Scientist: The target is a bacterial PqqD family protein: MSTVMGKRVKKVSQNYMDTVMHHNPEYKWSVNEDGIVVIDVINKGIHHKIAQKFFHKPETSHISLDKHGSKLWISIDGSKTVYDILNIMSDAFPDEKKYMLNRVIAFMQTLQNNKFIYADTNKKQQ

The starting design is an antibody Fv: VH: QVQLVQSGAEVKKPGASVKVSCKASGYTFTDYLVNWVRQAPRQGLEWMGMIDPSDGETRYAQKFKDRVTMTRDTSTSTVYMELSSLRSEDTAVYYCARDDITDPDKGAIDYWGQGTLVTVSS VL: DIVMTQTPLSLSVTPGQPASISCRSSESLLLFGGYNYLYWYLHKPGQPPQLLIYLASKRASGVPDRFSGSGSGTDFTLKISRVEAEDVGVYYCMQKKKLPFTFGGGTKVEIK

Here is the predicted structure of the unmutated complex.
Amino acid sequence: MSTVMGKRVKKVSQNYMDTVMHHNPEYKWSVNEDGIVVIDVINKGIHHKIAQKFFHKPETSHISLDKHGSKLWISIDGSKTVYDILNIMSDAFPDEKKYMLNRVIAFMQTLQNNKFIYADTNKKQQ
Amino acid sequence: QVQLVQSGAEVKKPGASVKVSCKASGYTFTDYLVNWVRQAPRQGLEWMGMIDPSDGETRYAQKFKDRVTMTRDTSTSTVYMELSSLRSEDTAVYYCARDDITDPDKGAIDYWGQGTLVTVSS
Amino acid sequence: DIVMTQTPLSLSVTPGQPASISCRSSESLLLFGGYNYLYWYLHKPGQPPQLLIYLASKRASGVPDRFSGSGSGTDFTLKISRVEAEDVGVYYCMQKKKLPFTFGGGTKVEIK
Repeated sequence: MSTVMGKRVKKVSQNYMDTVMHHNPEYKWSVNEDGIVVIDVINKGIHHKIAQKFFHKPETSHISLDKHGSKLWISIDGSKTVYDILNIMSDAFPDEKKYMLNRVIAFMQTLQNNKFIYADTNKKQQ
Repeated sequence: QVQLVQSGAEVKKPGASVKVSCKASGYTFTDYLVNWVRQAPRQGLEWMGMIDPSDGETRYAQKFKDRVTMTRDTSTSTVYMELSSLRSEDTAVYYCARDDITDPDKGAIDYWGQGTLVTVSS
Repeated sequence: DIVMTQTPLSLSVTPGQPASISCRSSESLLLFGGYNYLYWYLHKPGQPPQLLIYLASKRASGVPDRFSGSGSGTDFTLKISRVEAEDVGVYYCMQKKKLPFTFGGGTKVEIK
């Protein structure tokens, strides 16, 4: 089966749906009073250091997720598969179900490509 | 070559029902949602609801929930919208429109039928 | 329901001059910090609505580059850099973030 929710989910491999995701520990994060996830990104590199010295830019940037992104981020706990996360999001936003699933997959791929999350190797001894 | 062809204009009395058809061609019928949108004279566009042709699941705007039924026939690649208990304020042009939910980087309602005028008068 | 408010209600534009249409939503149309689910349509007399802009800023296939969309969150703008006679009609914004999908009230564009 190439999709969890039939043909309405963006075509991804079954292996991706069974993948367990982890937060990248290099990014600290917190949840504010409104339940919104804030991710701390440390600005590194020579060009950033020059900007800090000349323009007084902060060393750390704060990225606030929205309500949907925050729910998704918190559901990534190192034990849930992509499939499990899709179901959590569908249950949390049932009126958006037909549109949500492909949007979730695209966002998870974006987080993974930018190294905010990473995939588990799925070794049995874990 | 995507095409949505709707049934012809209808004149109805208050309290009657109308059923508008929308035949799809030029694409895989079950891969896209179909929305129904209407426009009353001198008014804006109003979303009525949608149907997923793959499984027949529907979502209706609350305003129409008790009076609208959307169905499909996959063998003819046709969707139907039936509106019951018609009132004079239901006089409008009714459109079916294709919805691409498979591409989150677009996700647009992109192709529309030609429209079907439904006139409700005593 | 998300309320979409367009201004102005109508525009009379000298051919070749720019036009600007505003659309405001009652809640943010941004999802995951990624896309704004805001769409622009042109409804010309005698024709079905035509998609112009998707995801707030992207031009649909075949739409001239004199049309541009901008904005994020709750405030969006459609601009026509040089209005032509074929641009006459009613412009609608629409949100597709959540059901029910809702349209703005429309902006009628005329040539003077």

How does it sit?

Colleague: Every structure and outcome here is computed, and none reflects a measured affinity. Numbering is sequential along each chain; binder residues carry VH or VL, and the rest are the target's. VH D52, D55 and E57 form salt bridges with target K98, while VH L33, M50 and I101 lie against target Y99. VL F32 nestles among target residues including H68, M89, R103 and F107. The best design so far serves as the template for each trial.

Scientist: Take VH L33E+P104D. The leucine touches Y99, and the proline N102, R103 and A106. How does this variant fare against the template?

Colleague: It is predicted to fare worse. The variant cannot be placed reliably, so its contacts are unknown. Carboxylates may be poor replacements for nonpolar packing, but neither substitution can be blamed alone.

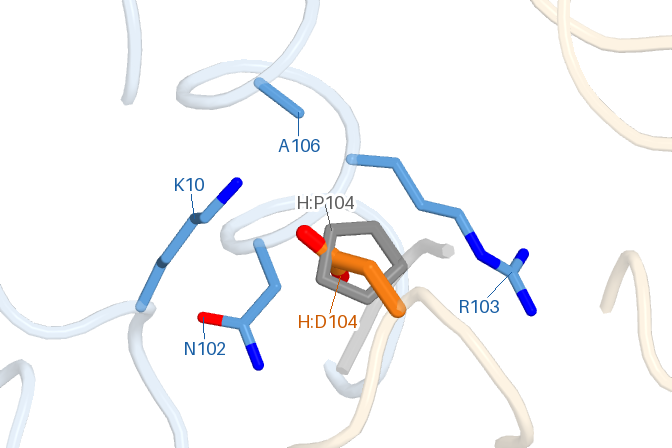
VH P104D near K10, N102, R103 and A106, with the old side chain gray, the new one orange and target residues blue. In every panel, a dashed line is a polar contact in that particular model; some don't hold up in repeat predictions, and the text doesn't count them.

Scientist: VL L31 touches H68 and R103, and its phenylalanine neighbor also reaches M89, V104 and F107. True or false: VL L31S+F32Y makes a weaker binder.

Colleague: False, it is predicted to be stronger, and becomes the template. The serine hydrogen-bonds to D66, and the tyrosine rests against H68, M100, R103 and V104. Either could account for the gain.

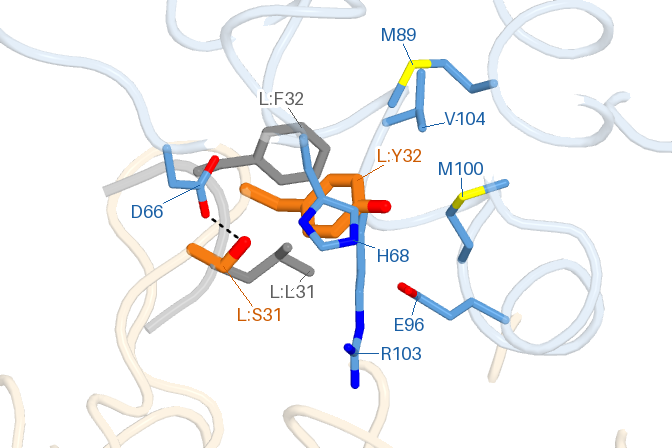
VL L31S+F32Y with D66, H68, M100, R103 and V104.

Scientist: VL Y35 grazes A106, and VL Y37 leans on R103. Is VL Y35Q+Y37E a gain or a loss?

Colleague: Seemingly a large loss, as modelled. The glutamine still only grazes A106, the glutamate forms a salt bridge with R103, and VL S31 loses its bond to D66. Perhaps the new charge pair cannot replace the packing and loop support of aromatic rings.

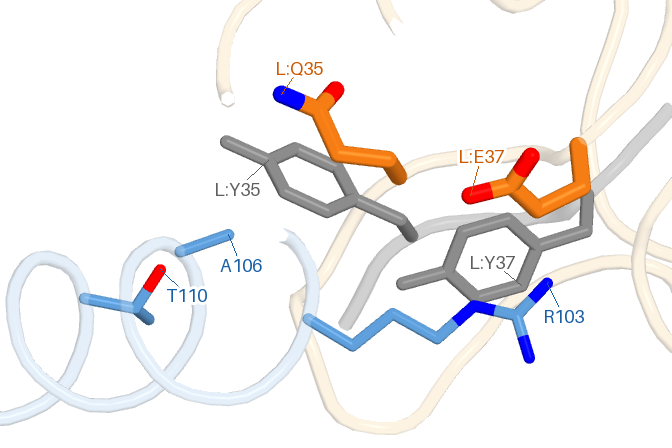
VL Y35Q+Y37E with R103, A106 and T110.

Scientist: VL S31 hydrogen-bonds to D66. Could VL S31D give a tighter hold?

Colleague: No, the predicted hold is looser. Aspartate makes only glancing contact with D66 and R103. Swapping a hydrogen-bond donor for a negative charge beside D66 probably introduces repulsion.

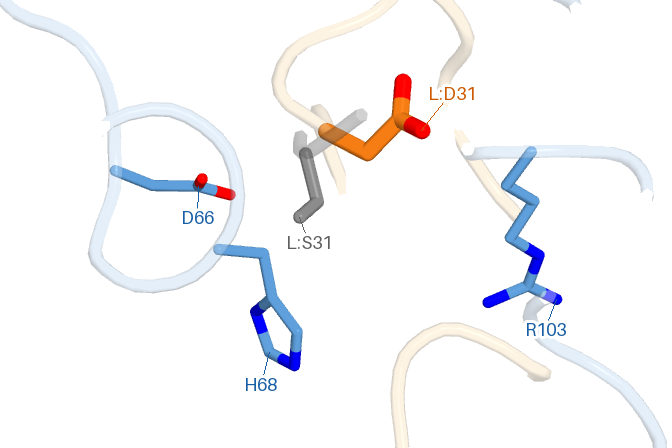
VL S31D with D66, H68 and R103.

Scientist: VH D55 pairs with K98. Does VH D55S retain, exceed or fall short of the template's binding?

Colleague: It falls far short in the prediction, with no dependable placement on the target. Serine cannot form a salt bridge, which suggests that the charge here helps anchor K98.

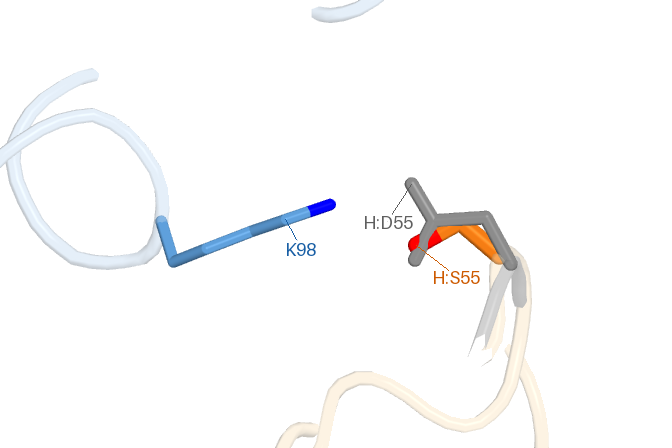
VH D55S laid onto the template's pose, beside K98.

Scientist: VH D103 forms a salt bridge with K11, and VL S31 bonds to D66. How does VH D103L + VL S31G fare?

Colleague: Far worse, as computed, and its position is too uncertain to read contacts. Both polar side chains are gone, and glycine may loosen its loop, but their shares of the damage cannot be separated.

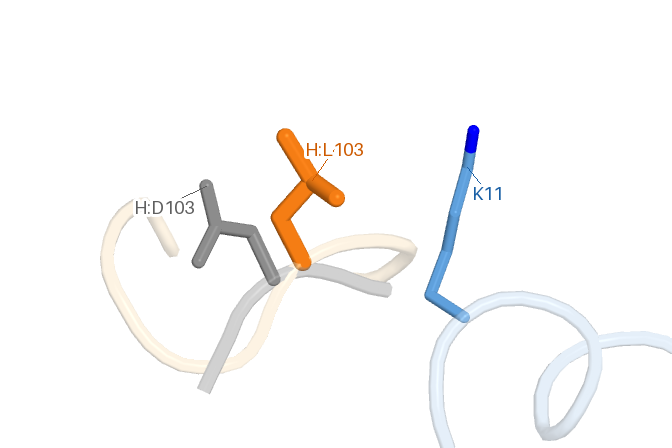
VH D103L beside K11.

Scientist: VH E57 lies along K98 and pairs with its charge, while VL G34 has no consistent contact. True or false: VH E57Y + VL G34I weakens binding.

Colleague: False, predicted binding strengthens, and both join the template. The tyrosine lies against K97 and K98, and the isoleucine reaches A106, F107 and T110 on a target helix. Added nonpolar contact plausibly outweighs the lost salt bridge, though either substitution might dominate. VL S31 also gives up its bond to D66.

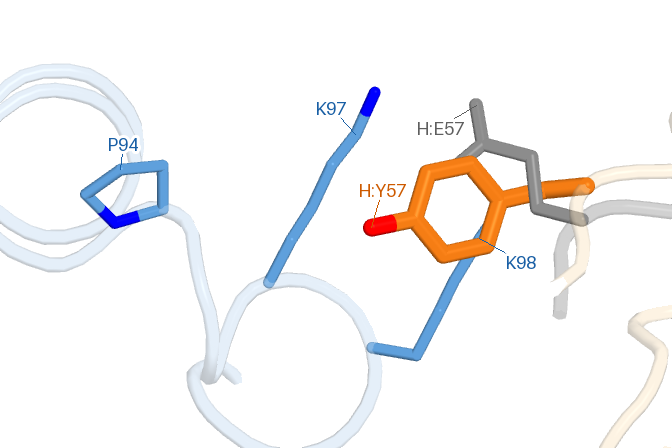
VH E57Y with P94, K97 and K98.

Scientist: VH G107, in CDR-H3, just brushes N102. Is VH G107E a gain or a loss?

Colleague: A predicted gain, and it is carried forward. Glutamate hydrogen-bonds to N102 and forms a salt bridge with R103, probably helping by reaching polar partners that glycine cannot.

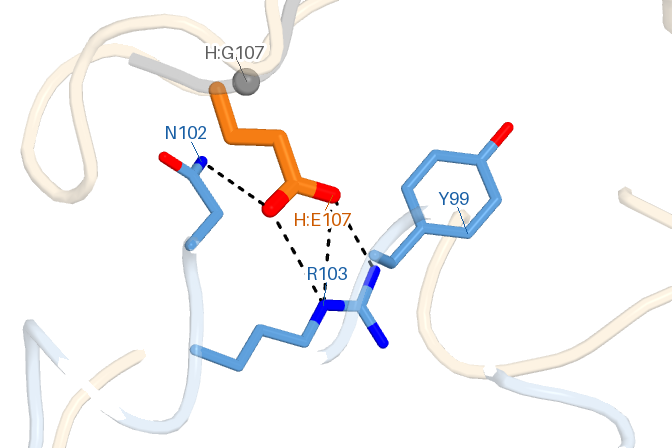
VH G107E with Y99, N102 and R103.

Scientist: VH Y57 covers K97 and K98, and VL Y32 now touches H68, G69, L72, M89, R103 and F107. Could VH Y57V + VL Y32M tighten the hold?

Colleague: No, a looser hold is expected. Valine keeps only K98, while methionine picks up V104 but loses L72 and M89. One or both sites seem to prefer a broad ring.

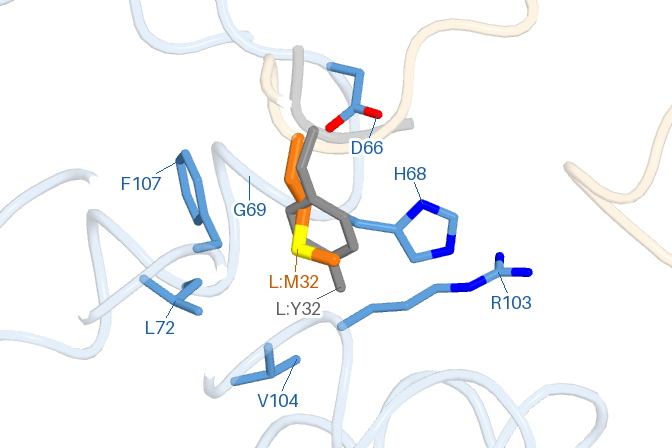
VL Y32M with H68, G69, L72, R103, V104 and F107.

Scientist: VL Y32F alone removes the hydroxyl from the ring lying among H68, M89 and F107. Does it retain, exceed or fall short of the template's binding?

Colleague: It is predicted to fall short. Phenylalanine keeps the same partners, so local contacts do not explain this. Elsewhere, VH Y32 loses a hydrogen bond to K10 and VH Y57 loses K97, perhaps through a small shift of the binder.

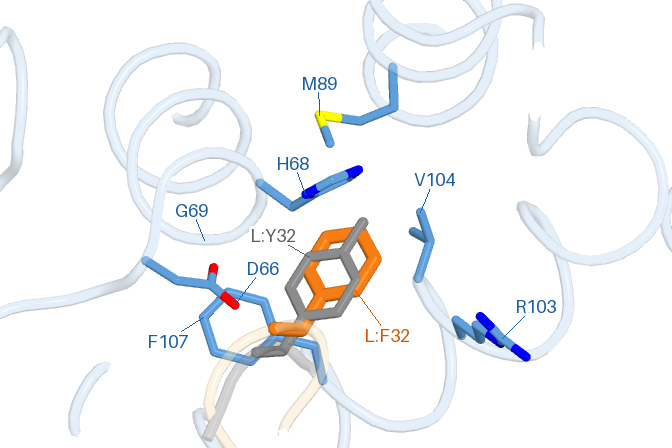
VL Y32F with D66, H68, M89, R103 and F107.

Scientist: VH D55E lengthens the acid that pairs with K98. How does it fare?

Colleague: About equally in the prediction, so the template stays. The salt bridge survives, though some contacts elsewhere lapse. Given the serine result, charge appears to matter more here than length.

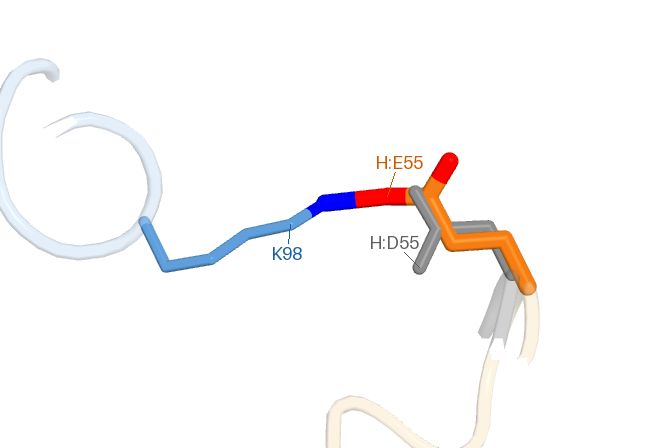
VH D55E beside K98.

Scientist: VH S54 lightly contacts R8. True or false: VH S54E makes a weaker binder.

Colleague: False; computed binding barely shifts, and serine stays. Glutamate rests against V4 without forming a salt bridge to R8, which may be why its charge adds little.

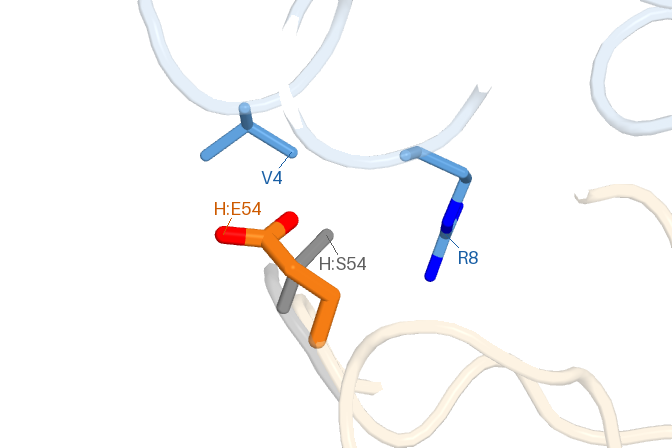
VH S54E with V4 and R8.

Scientist: VL S31 now only skims D66. Is VL S31L, returning to the starting residue, a gain or a loss?

Colleague: A modelled gain, and it enters the template. Leucine lies against H68, probably offering more than a serine without its hydrogen bond. Together with VL Y32F, this suggests that tyrosine drives the earlier VL L31S+F32Y gain, although the surrounding design differs.

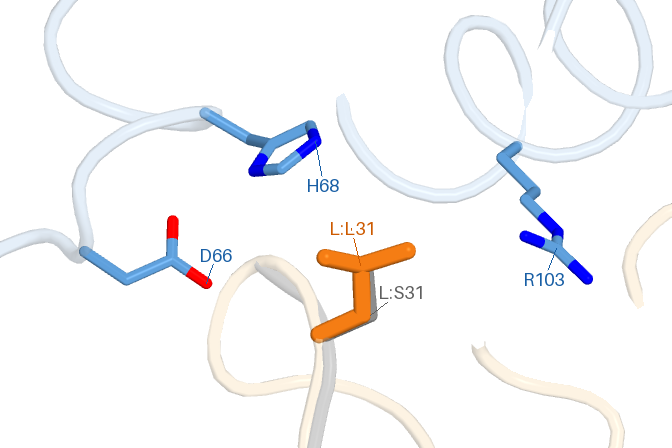
VL S31L with D66, H68 and R103.

Scientist: VH T30 hydrogen-bonds through its backbone to R8. Could VH T30Y give a tighter hold?

Colleague: No, the predicted hold stays similar, and threonine remains. Tyrosine keeps the same backbone bond, which presumably depends little on the side chain.

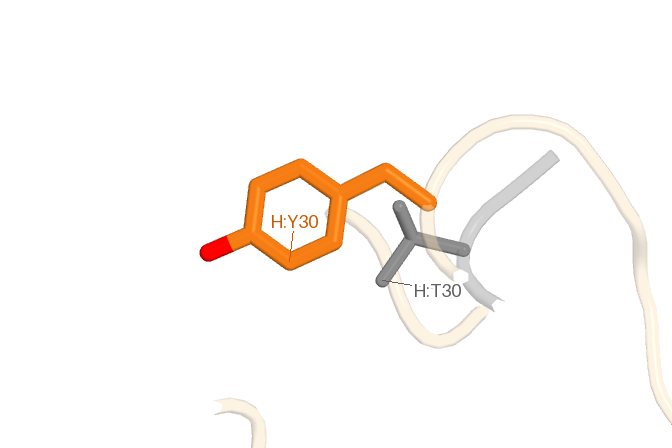
VH T30Y, with no target residue close enough to be drawn.

Scientist: Which design is best overall?

Colleague: The one carrying VH E57Y+G107E and VL F32Y+G34I, predicted to bind far better than the start: VH: QVQLVQSGAEVKKPGASVKVSCKASGYTFTDYLVNWVRQAPRQGLEWMGMIDPSDGYTRYAQKFKDRVTMTRDTSTSTVYMELSSLRSEDTAVYYCARDDITDPDKEAIDYWGQGTLVTVSS VL: DIVMTQTPLSLSVTPGQPASISCRSSESLLLYGIYNYLYWYLHKPGQPPQLLIYLASKRASGVPDRFSGSGSGTDFTLKISRVEAEDVGVYYCMQKKKLPFTFGGGTKVEIK

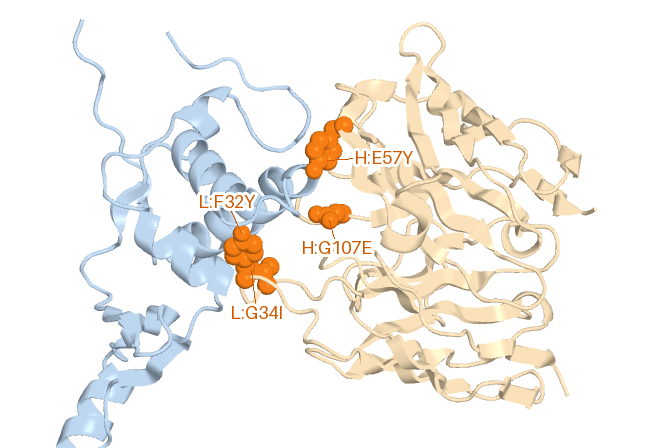
The final complex, with the target pale blue, the binder pale orange and side chains that differ from the start as orange spheres.

Scientist: So what does this target want from a binder?

Colleague: The predictions favor acids facing its basic residues: VH D52 and either acid at VH 55 for K98, and VH E107 for R103 and neighboring N102. They favor packing against its helices, with VL L31 on H68 and tyrosine over phenylalanine at VL 32. Paired substitutions also support, less directly, VH Y57 along K97 and K98, and VL I34 against A106, F107 and T110. VH 30 and VH 54 tolerate the substitutions tried, without benefit.

The predictions disfavor removing the charge at VH 55 or placing an acid at VL 31 beside D66. On paired evidence alone, they also argue for keeping VH D103 near K11, and against trading the packing of VH L33, VH P104 or VL Y37 for acids, even where a salt bridge can form.